The starting design is a nanobody (VHH) directed at a deacetylase PdaC domain-containing protein from Anoxybacillus, and it sits on the target mainly through CDR2 and CDR3. All structures, and the effect of every sequence change, are computed rather than measured.

Target sequence: MFKQRNIWMMVLMLFILTAYSHPLHVTTKQIKYTNELMEVDLNIPIVSGSINQSFQRQVNRLLRKESLDLKREVEKQARENMAISKKEGFPYRLHAAVSNYEVTYNQHGILSIPVTLYGYTGGAHGMTVKVPNNFDFHTGKSLLLSDLFKKGTKYKQVIIDEVIAQIKKKTIYILTTPSLLCKRCRMINLII

Starting nanobody sequence: QVQLVESGGGLVRPGGSLRLSCAASGSISRFSEMGWYRQAPGKQRELVARITSAGITSYADSVKGRFTISRDNAKNAVYLQMNSLKPEDTAVYYCNALRFRFTLLEYWGQGTQVTVSS

In silico complex, binder last:
């Protein structure tokens, strides 16, 4: 019933659809060392597999810069504190810069990679910050928080209401009404 | 320490264009993000557009397709090209820069008035 050409065209179309919808690949480049100033442990995400090669290069530059900027800022403080330690006669405390990431969404051309940045600069404890990263590889742009919601949604109020509810329950901060998310975002675990 | 100075605001008729400039006193290559916010009388300040150090952009829905953000590291400046201006674009426009997302160190300009009126 089907011609051999039609079967190969159907296979080619299916292969194109599956390749086009295939999740992006994320691998780790680790930069790890210790010197007299600090410990460094940067786990940098590297994105591959996009047909949008230009945007992929921009994303990889941004993700690398996020971790390297942490190292540079901690190193700057370490040099200043070493100089003070020598001048005042205090023991120097080894500084630290640590970065990690998690891929929390990778479908429909949308990639979410929260990066956790930890810096220690000689106090009682360090500081940890979670940095959101949300990319749309179809448009070649970053997503604003509003872009994750259907148009016309009062997304600020939705988020405020959700945070209040989660504080009362002392639970994790994940959006519990994914139907308010845009069609391509609905399976995202939005970390508030 | 870092100063941001906006320019290019003014009065324009609906459908007109303006180009805002934000000049920085230091190298913008060290900022993780720069952008434009606006505030109309009696309203909260809202994001208009942002651009990262890698050139990745984002826009508020109300300005997509009409406004374009760009940066010029050699001139230490960020620009906002505003086309097809509407009366609802009337606001004070502020330049914003985020040095590093870990420290949340932000800088703001003093703002430039944009008025869209017949």
């Amino acid at each position: 019933m089907f011609k051999q050409r039609n079967i190969w065209m159907m296979v080619l179309m299916l292969f194109i659809l599956t390749a086009y919808s295939h999740p992006l690949h994320v691998t780790t480049k680790q930069i790890k060392y210790t010197n007299e100033l600090m410990e460094v442990d940067l786990n940098i995400p590297i994105v591959s597999g996009s047909i949008n090669q230009s945007f992929q290069r921009q994303v990889n530059r941004l993700l690398r810069k996020e971790s390297l900027d942490l190292k540079r800022e901690v190193e700057k403080q370490a040099r200043e504190n070493m100089a003070i330690s020598k001048k005042e006669g205090f023991p120097y405390r080894l500084h630290a810069a640590v970065s990690n990431y998690e891929v929390t969404y990778n479908q429909h051309g949308i990639l979410s990679i929260p990066v956790t940045l930890y810096g220690y600069t000689g106090g009682a404890h360090g500081m940890t910050v979670k940095v959101p990263n949300n990319f749309d590889f179809h448009t070649g742009k970053s997503l604003l928080l509003s872009d994750l919601f259907k148009k016309g949604t009062k997304y600020k109020q939705v988020i405020i209401d959700e945070v209040i509810a989660q504080i009362k329950k002392k639970t994790i901060y994940i959006l519990t009404t994914p139907s308010l998310l845009c069609k391509r975002c609905r399976m995202i675990n939005l970390i508030i | 320490q870092v100063q941001l100075v906006e320019s290019g605001g003014g009065l324009v008729r609906p459908g007109g264009s303006l180009r805002l400039s934000c000049a920085a006193s230091g190298s913008i290559s060290r900022f993780s993000e720069m952008g434009w916010y606006r505030q109309a009388p009696g309203k909260q300040r809202e994001l208009v557009a942002r651009i990262t150090s890698a050139g990745i952009t984002s826009y508020a829905d109300s300005v997509k397709g009409r406004f374009t953000i760009s940066r010029d590291n050699a001139k230490n400046a960020v620009y906002l090209q505003m086309n097809s201006l509407k009366p609802e674009d009337t606001a004070v426009y502020y330049c914003n820069a985020l040095r590093f997302r870990f420290t949340l160190l932000e800088y703001w300009g003093q703002g430039t008035q944009v008025t869209v009126s017949s």

Residues are numbered sequentially along each chain, without an antibody numbering scheme. In CDR2, the nanobody's I56 nestles among target F55, Q58, V59, L62, F135, K141 and S142, while its T57 pairs backbone to backbone with the strand residue S142. In CDR3, F102 lies between the target's helical L70 and strand residues including G119 and M127, and R99 and R101 form salt bridges with target E73 and E66, respectively. The framework adds L47 against target L144 and a salt bridge from K64 to target D147. Each variant is compared with the parent sequence, meaning the best design up to that point.

The first variant, A54S in CDR2, is predicted to boost binding. The alanine rests against target Q58 and L62 and hydrogen-bonds to Q58 through its backbone. Serine keeps these contacts, its hydroxyl reaches the backbone of Q58, and its own backbone gains a hydrogen bond to target R61. A slightly larger side chain probably fits this helix face more closely. The replacement is carried forward.

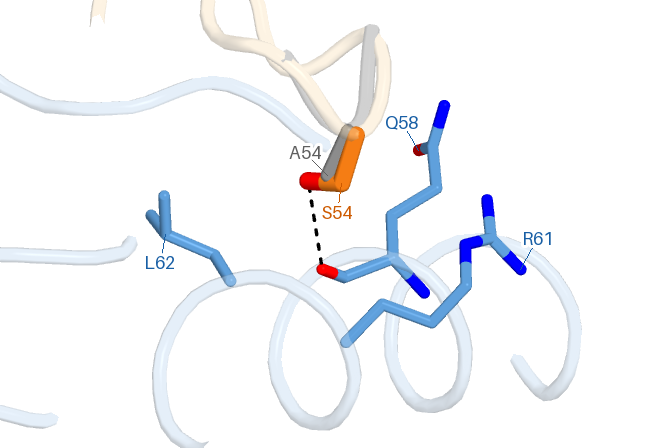
A54S beside target Q58, R61 and L62, with the old side chain in gray, the new one in orange and target residues in blue. Here and below, any dashes link polar atoms that lie close in one sampled model; a bond that most other predictions lack is treated as absent in the text.

T57Q, also in CDR2, is predicted to boost binding and joins the parent sequence. Threonine and glutamine make the same backbone pairing with target S142, so the contacts do not explain the gain. The longer, polar side chain may be better suited to reaching the neighboring target K141.

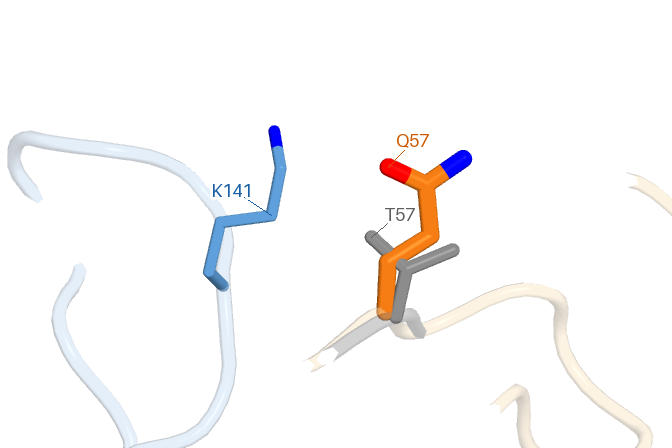
T57Q shown with target K141.

The next variant combines S54V and S58G in CDR2 with R101G in CDR3, and together they are predicted to boost binding. Valine gives up the serine's hydroxyl bond but keeps the backbone bond to target Q58 and lies against Q58, R61 and L62. G58 only grazes target S142 and L144, on which the serine rested. G101 forfeits the arginine's salt bridge to target E66, its hydrogen bonds to P132 and N133 and its contact with V131.

The pose also shifts. The nanobody's R50 now hydrogen-bonds to target S142 and leans on L144, the backbone of its R45 bonds to target K156, and its F100 leaves target D69, L70 and E73. Removing two side chains may let the nanobody settle differently, although no single replacement can be credited. All three are carried forward.

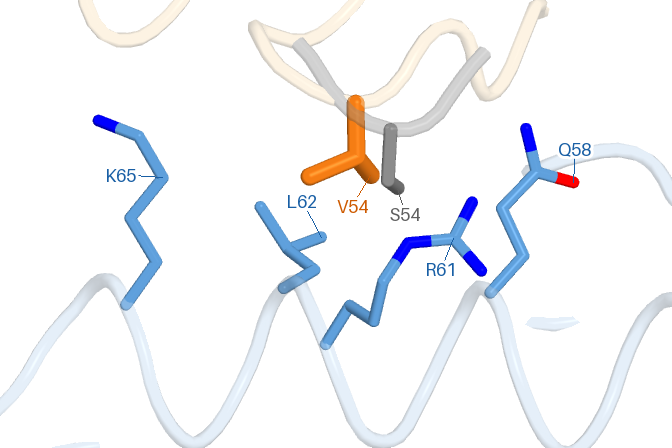
S54V shown with target Q58, R61, L62 and K65.

With L104R in CDR3, predicted binding is essentially unchanged. The leucine merely brushes target V129 and C185, whereas arginine makes fuller contact with V129. The nanobody's F100 also gains V129, but its F102 loses target V74. These changes may cancel, and the parent sequence is retained.

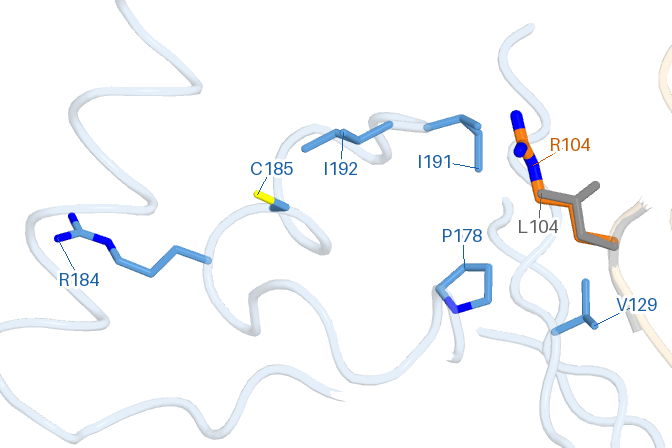
L104R shown with target V129, P178, R184, C185, I191 and I192.

Three CDR3 replacements made together, L98R, G101R and F102L, are predicted to diminish binding. L98 lies against target R186, while arginine at this position finds no lasting partner, perhaps because the two positive charges repel. R101, in place of a glycine that makes little contact, meets target D69 and E73 and forms a salt bridge with D69, but it also approaches the like charge of K65. L102 keeps target E73, G119 and T121, yet loses the phenylalanine's contacts with L70, V74 and M127 and its backbone bond to E73. The nanobody's F100 gains target V129. The cost cannot be assigned to one replacement, and none is kept.

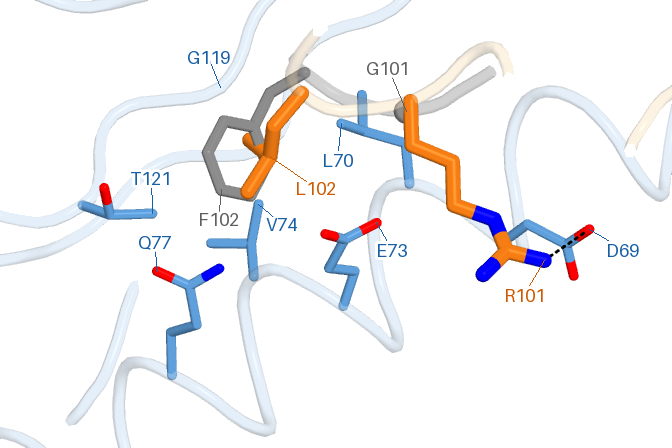
F102L and G101R shown with target D69, L70, E73, V74, Q77, G119 and T121.

A variant carrying I56N in CDR2 with F102L and L104V in CDR3 is predicted to diminish binding sharply. No reliable placement of the nanobody emerges, so only the former contacts can guide interpretation. I56 occupies the largely hydrophobic pocket formed by target F55, V59, L62 and F135, where a polar amide would be costly to bury. F102 spans the target's helix and strands, and L104 is peripheral. The asparagine is a plausible cause, but this variant does not isolate it, and the set is discarded.

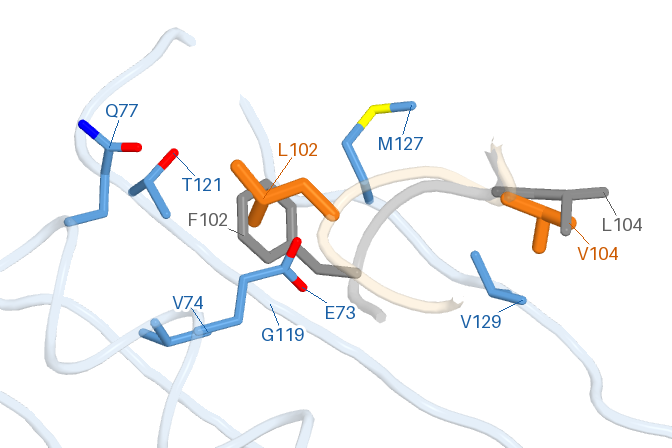
F102L and L104V, laid onto the parent's pose, with target E73, V74, Q77, G119, T121, M127 and V129.

On its own, I56F is predicted to diminish binding severely, leaving the docking uncertain. Phenylalanine is hydrophobic, as isoleucine is, but its ring is larger and rigid. The pocket bounded by target F55, Q58, V59, L62, F135 and S142 therefore appears to select for shape as well as nonpolar character. Isoleucine stays.

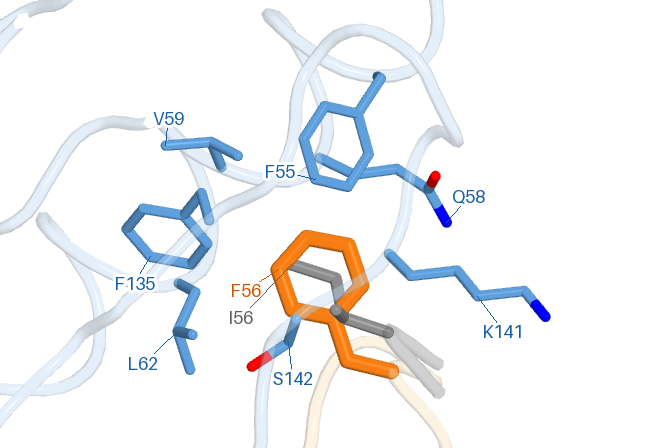
I56F shown with target F55, Q58, V59, L62, F135, K141 and S142.

Placing an aromatic ring in CDR3 through L98F is predicted to diminish binding. The leucine's contact with target R186 disappears, and the ring finds no stable substitute. Elsewhere, the nanobody's I56 loses target F135 and its T103 loses target M127. Leucine may simply fit beside this target loop better than a bulkier residue does, and it is retained.

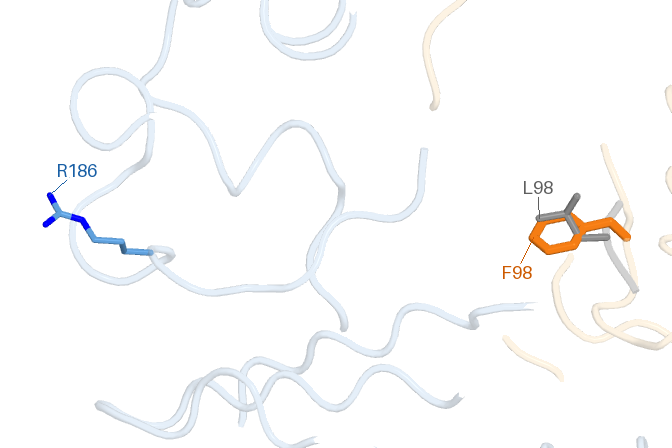
L98F shown with target R186.

Y59G, in CDR2, is predicted to diminish binding greatly, and the complex can no longer be modelled with confidence. The tyrosine only skims target K141, L144 and D147, so lost contacts hardly account for an effect of this size. Glycine is very flexible and favors strands poorly, and it may loosen the segment that presents the nanobody's I56 and Q57. The variant is set aside.

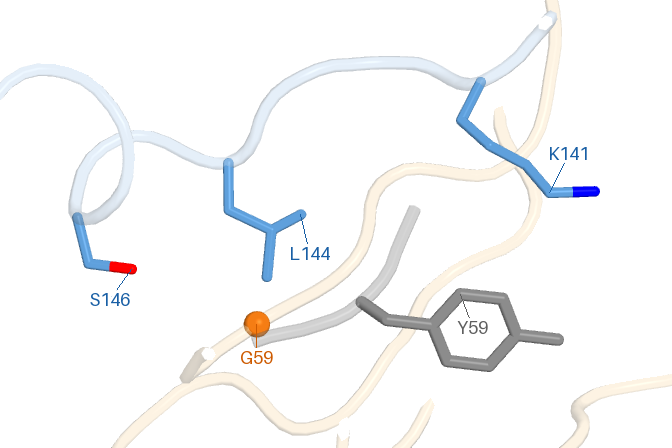
Y59G, laid onto the parent's pose, with target K141, L144 and S146.

A large drop also follows the charge reversal R50D in CDR2, which is predicted to diminish binding and yields no dependable arrangement of the two chains. In the parent sequence, R50 hydrogen-bonds to target S142 and lies against L144. Aspartate is probably too short to do either, and it brings a negative charge to the interface. Arginine is kept.

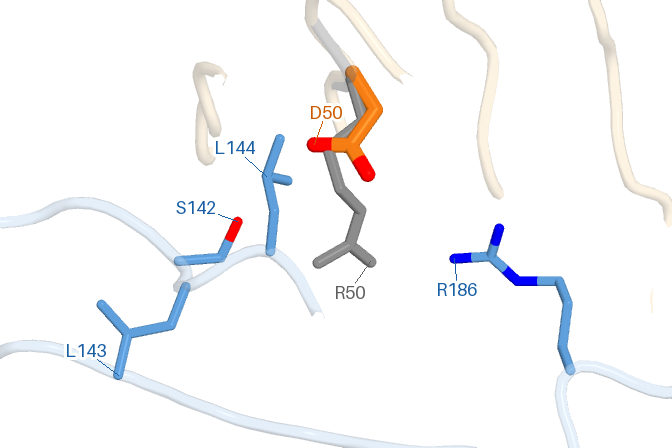
R50D, laid onto the parent's pose, with target S142, L143, L144 and R186.

The CDR2 replacement G55N leaves predicted binding about where it was. Glycine and asparagine both make only glancing contact with target Q58. The added side chain presumably faces solvent, and asparagine can adopt many of the turn conformations that glycine does. The parent sequence stands.

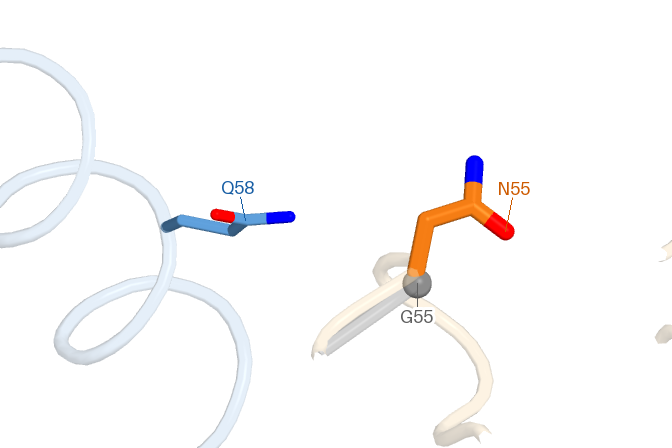
G55N shown with target Q58.

Together, S53W and I56K in CDR2 and L98D in CDR3 are predicted to diminish binding drastically. The nanobody has no well-defined position on the target. Tryptophan adds considerable bulk where the small S53 meets target K65, lysine puts a charge into the hydrophobic pocket that held I56, and aspartate removes the leucine that lay against target R186. Any pairing of aspartate with that arginine is evidently not enough to compensate. The individual effects cannot be separated, and none of the three is adopted.

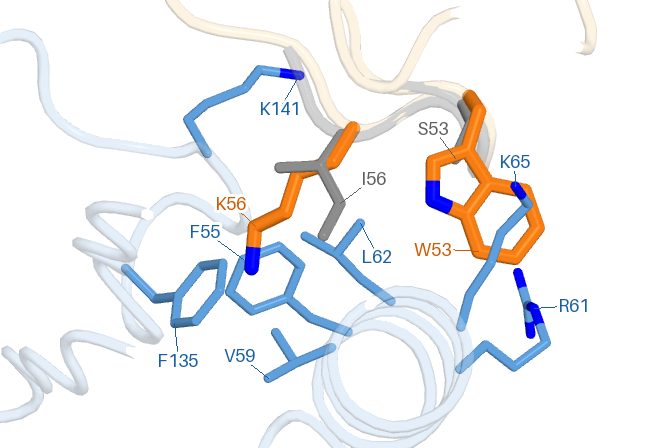
I56K and S53W, laid onto the parent's pose, with target F55, V59, R61, L62, K65, F135 and K141.

When F102L is made alone, predicted binding shows no appreciable change. Leucine preserves the backbone bond to target E73 and the contacts with E73, V74, G119 and T121, though it no longer reaches L70 or M127. The nanobody's D61 gains contact with target K151, while its I56 loses target F135 and its T103 loses target M127. An aromatic ring thus seems dispensable here, which suggests that the losses in the two earlier variants containing F102L arose from their other replacements or from the combination. Phenylalanine remains in the parent sequence.

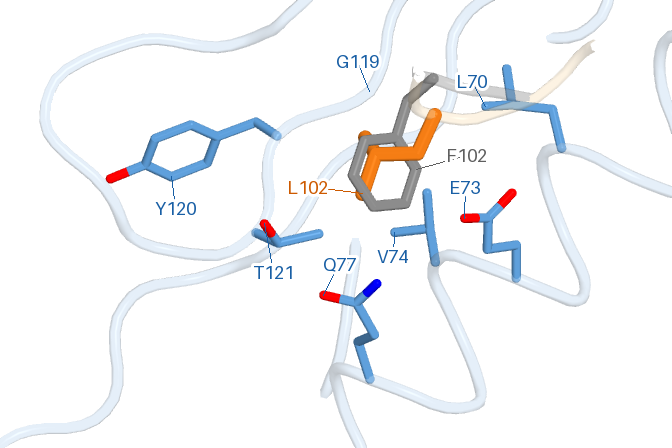
F102L shown with target L70, E73, V74, Q77, G119, Y120 and T121.

Y59I in CDR2 is likewise predicted to be neutral. Of the tyrosine's light contacts with target K141, L144 and D147, isoleucine retains only the one with L144, and the nanobody's I56 loses target F135. Set against Y59G, this result suggests that the position needs a substantial, strand-favoring side chain more than any particular contact. The replacement is not carried forward.

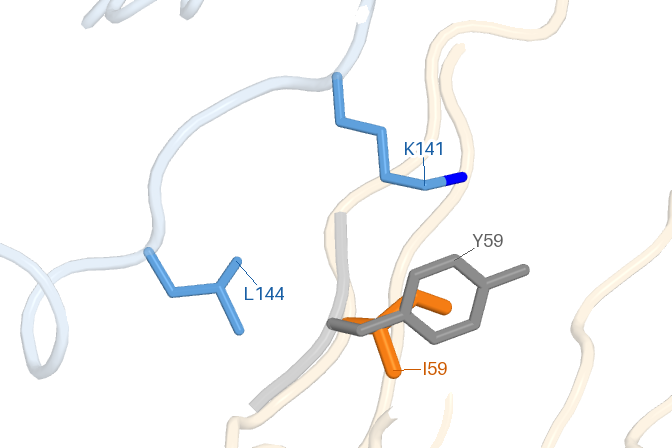
Y59I shown with target K141 and L144.

The CDR2 variant V54F is predicted to diminish binding markedly, with no trustworthy pose remaining. Valine sits close against target Q58, R61 and L62, with its backbone bonded to Q58. Alanine, serine and valine are all accommodated here, so the ring probably exceeds the available space and pushes the loop away from the helix. Valine is retained.

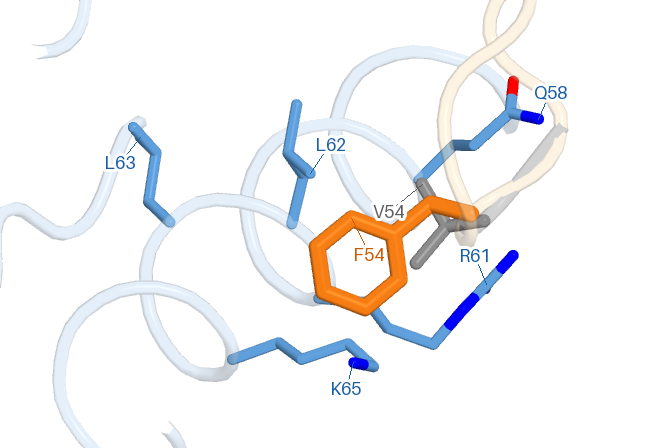
V54F, laid onto the parent's pose, with target Q58, R61, L62, L63 and K65.

The best design overall is the one produced by the third variant, which differs from the start by A54V, T57Q, S58G and R101G. It is predicted to bind far better than the starting design, and its interface is modelled with confidence.

Final nanobody sequence: QVQLVESGGGLVRPGGSLRLSCAASGSISRFSEMGWYRQAPGKQRELVARITSVGIQGYADSVKGRFTISRDNAKNAVYLQMNSLKPEDTAVYYCNALRFGFTLLEYWGQGTQVTVSS

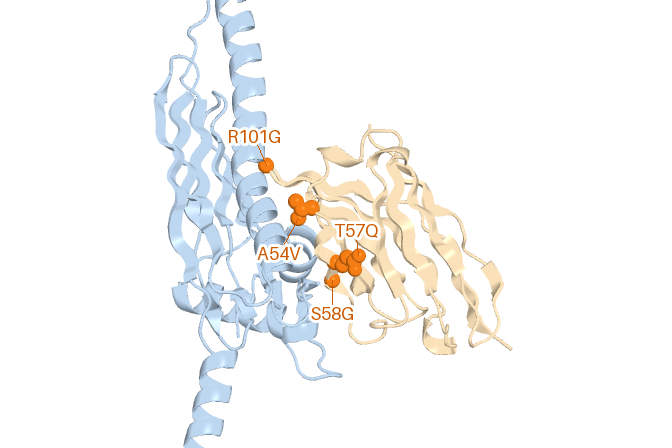
The final complex, with the target in pale blue, the nanobody in pale orange and the side chains that differ from the start as orange spheres.

For this target, the predictions favor an interface anchored by CDR2. The nanobody needs a branched aliphatic residue, isoleucine, at position 56 to fill the pocket of target F55, V59, L62 and F135, and a compact residue at position 54 against the helix at Q58, R61 and L62. Glutamine at position 57 continues the backbone pairing with target S142 and, in the final model, hydrogen-bonds to K141. Arginine at position 50 engages target S142 and L144, and position 59 is served by tyrosine or isoleucine. Glycines at positions 58 and 101 are favored as part of the combination with V54.

In CDR3, the predictions favor leucine at position 98 beside target R186, and phenylalanine or leucine at position 102 against target E73, V74, G119 and T121. The salt bridges from nanobody R99 to target E73 and from K64 to target D147 persist but are not tested, while positions 55 and 104 tolerate the single replacements tried. The predictions argue against phenylalanine at positions 54, 56 and 98, aspartate at 50 and glycine at 59 and, on the less direct evidence of combined variants, against polar or charged residues at 56 and charged residues at 98.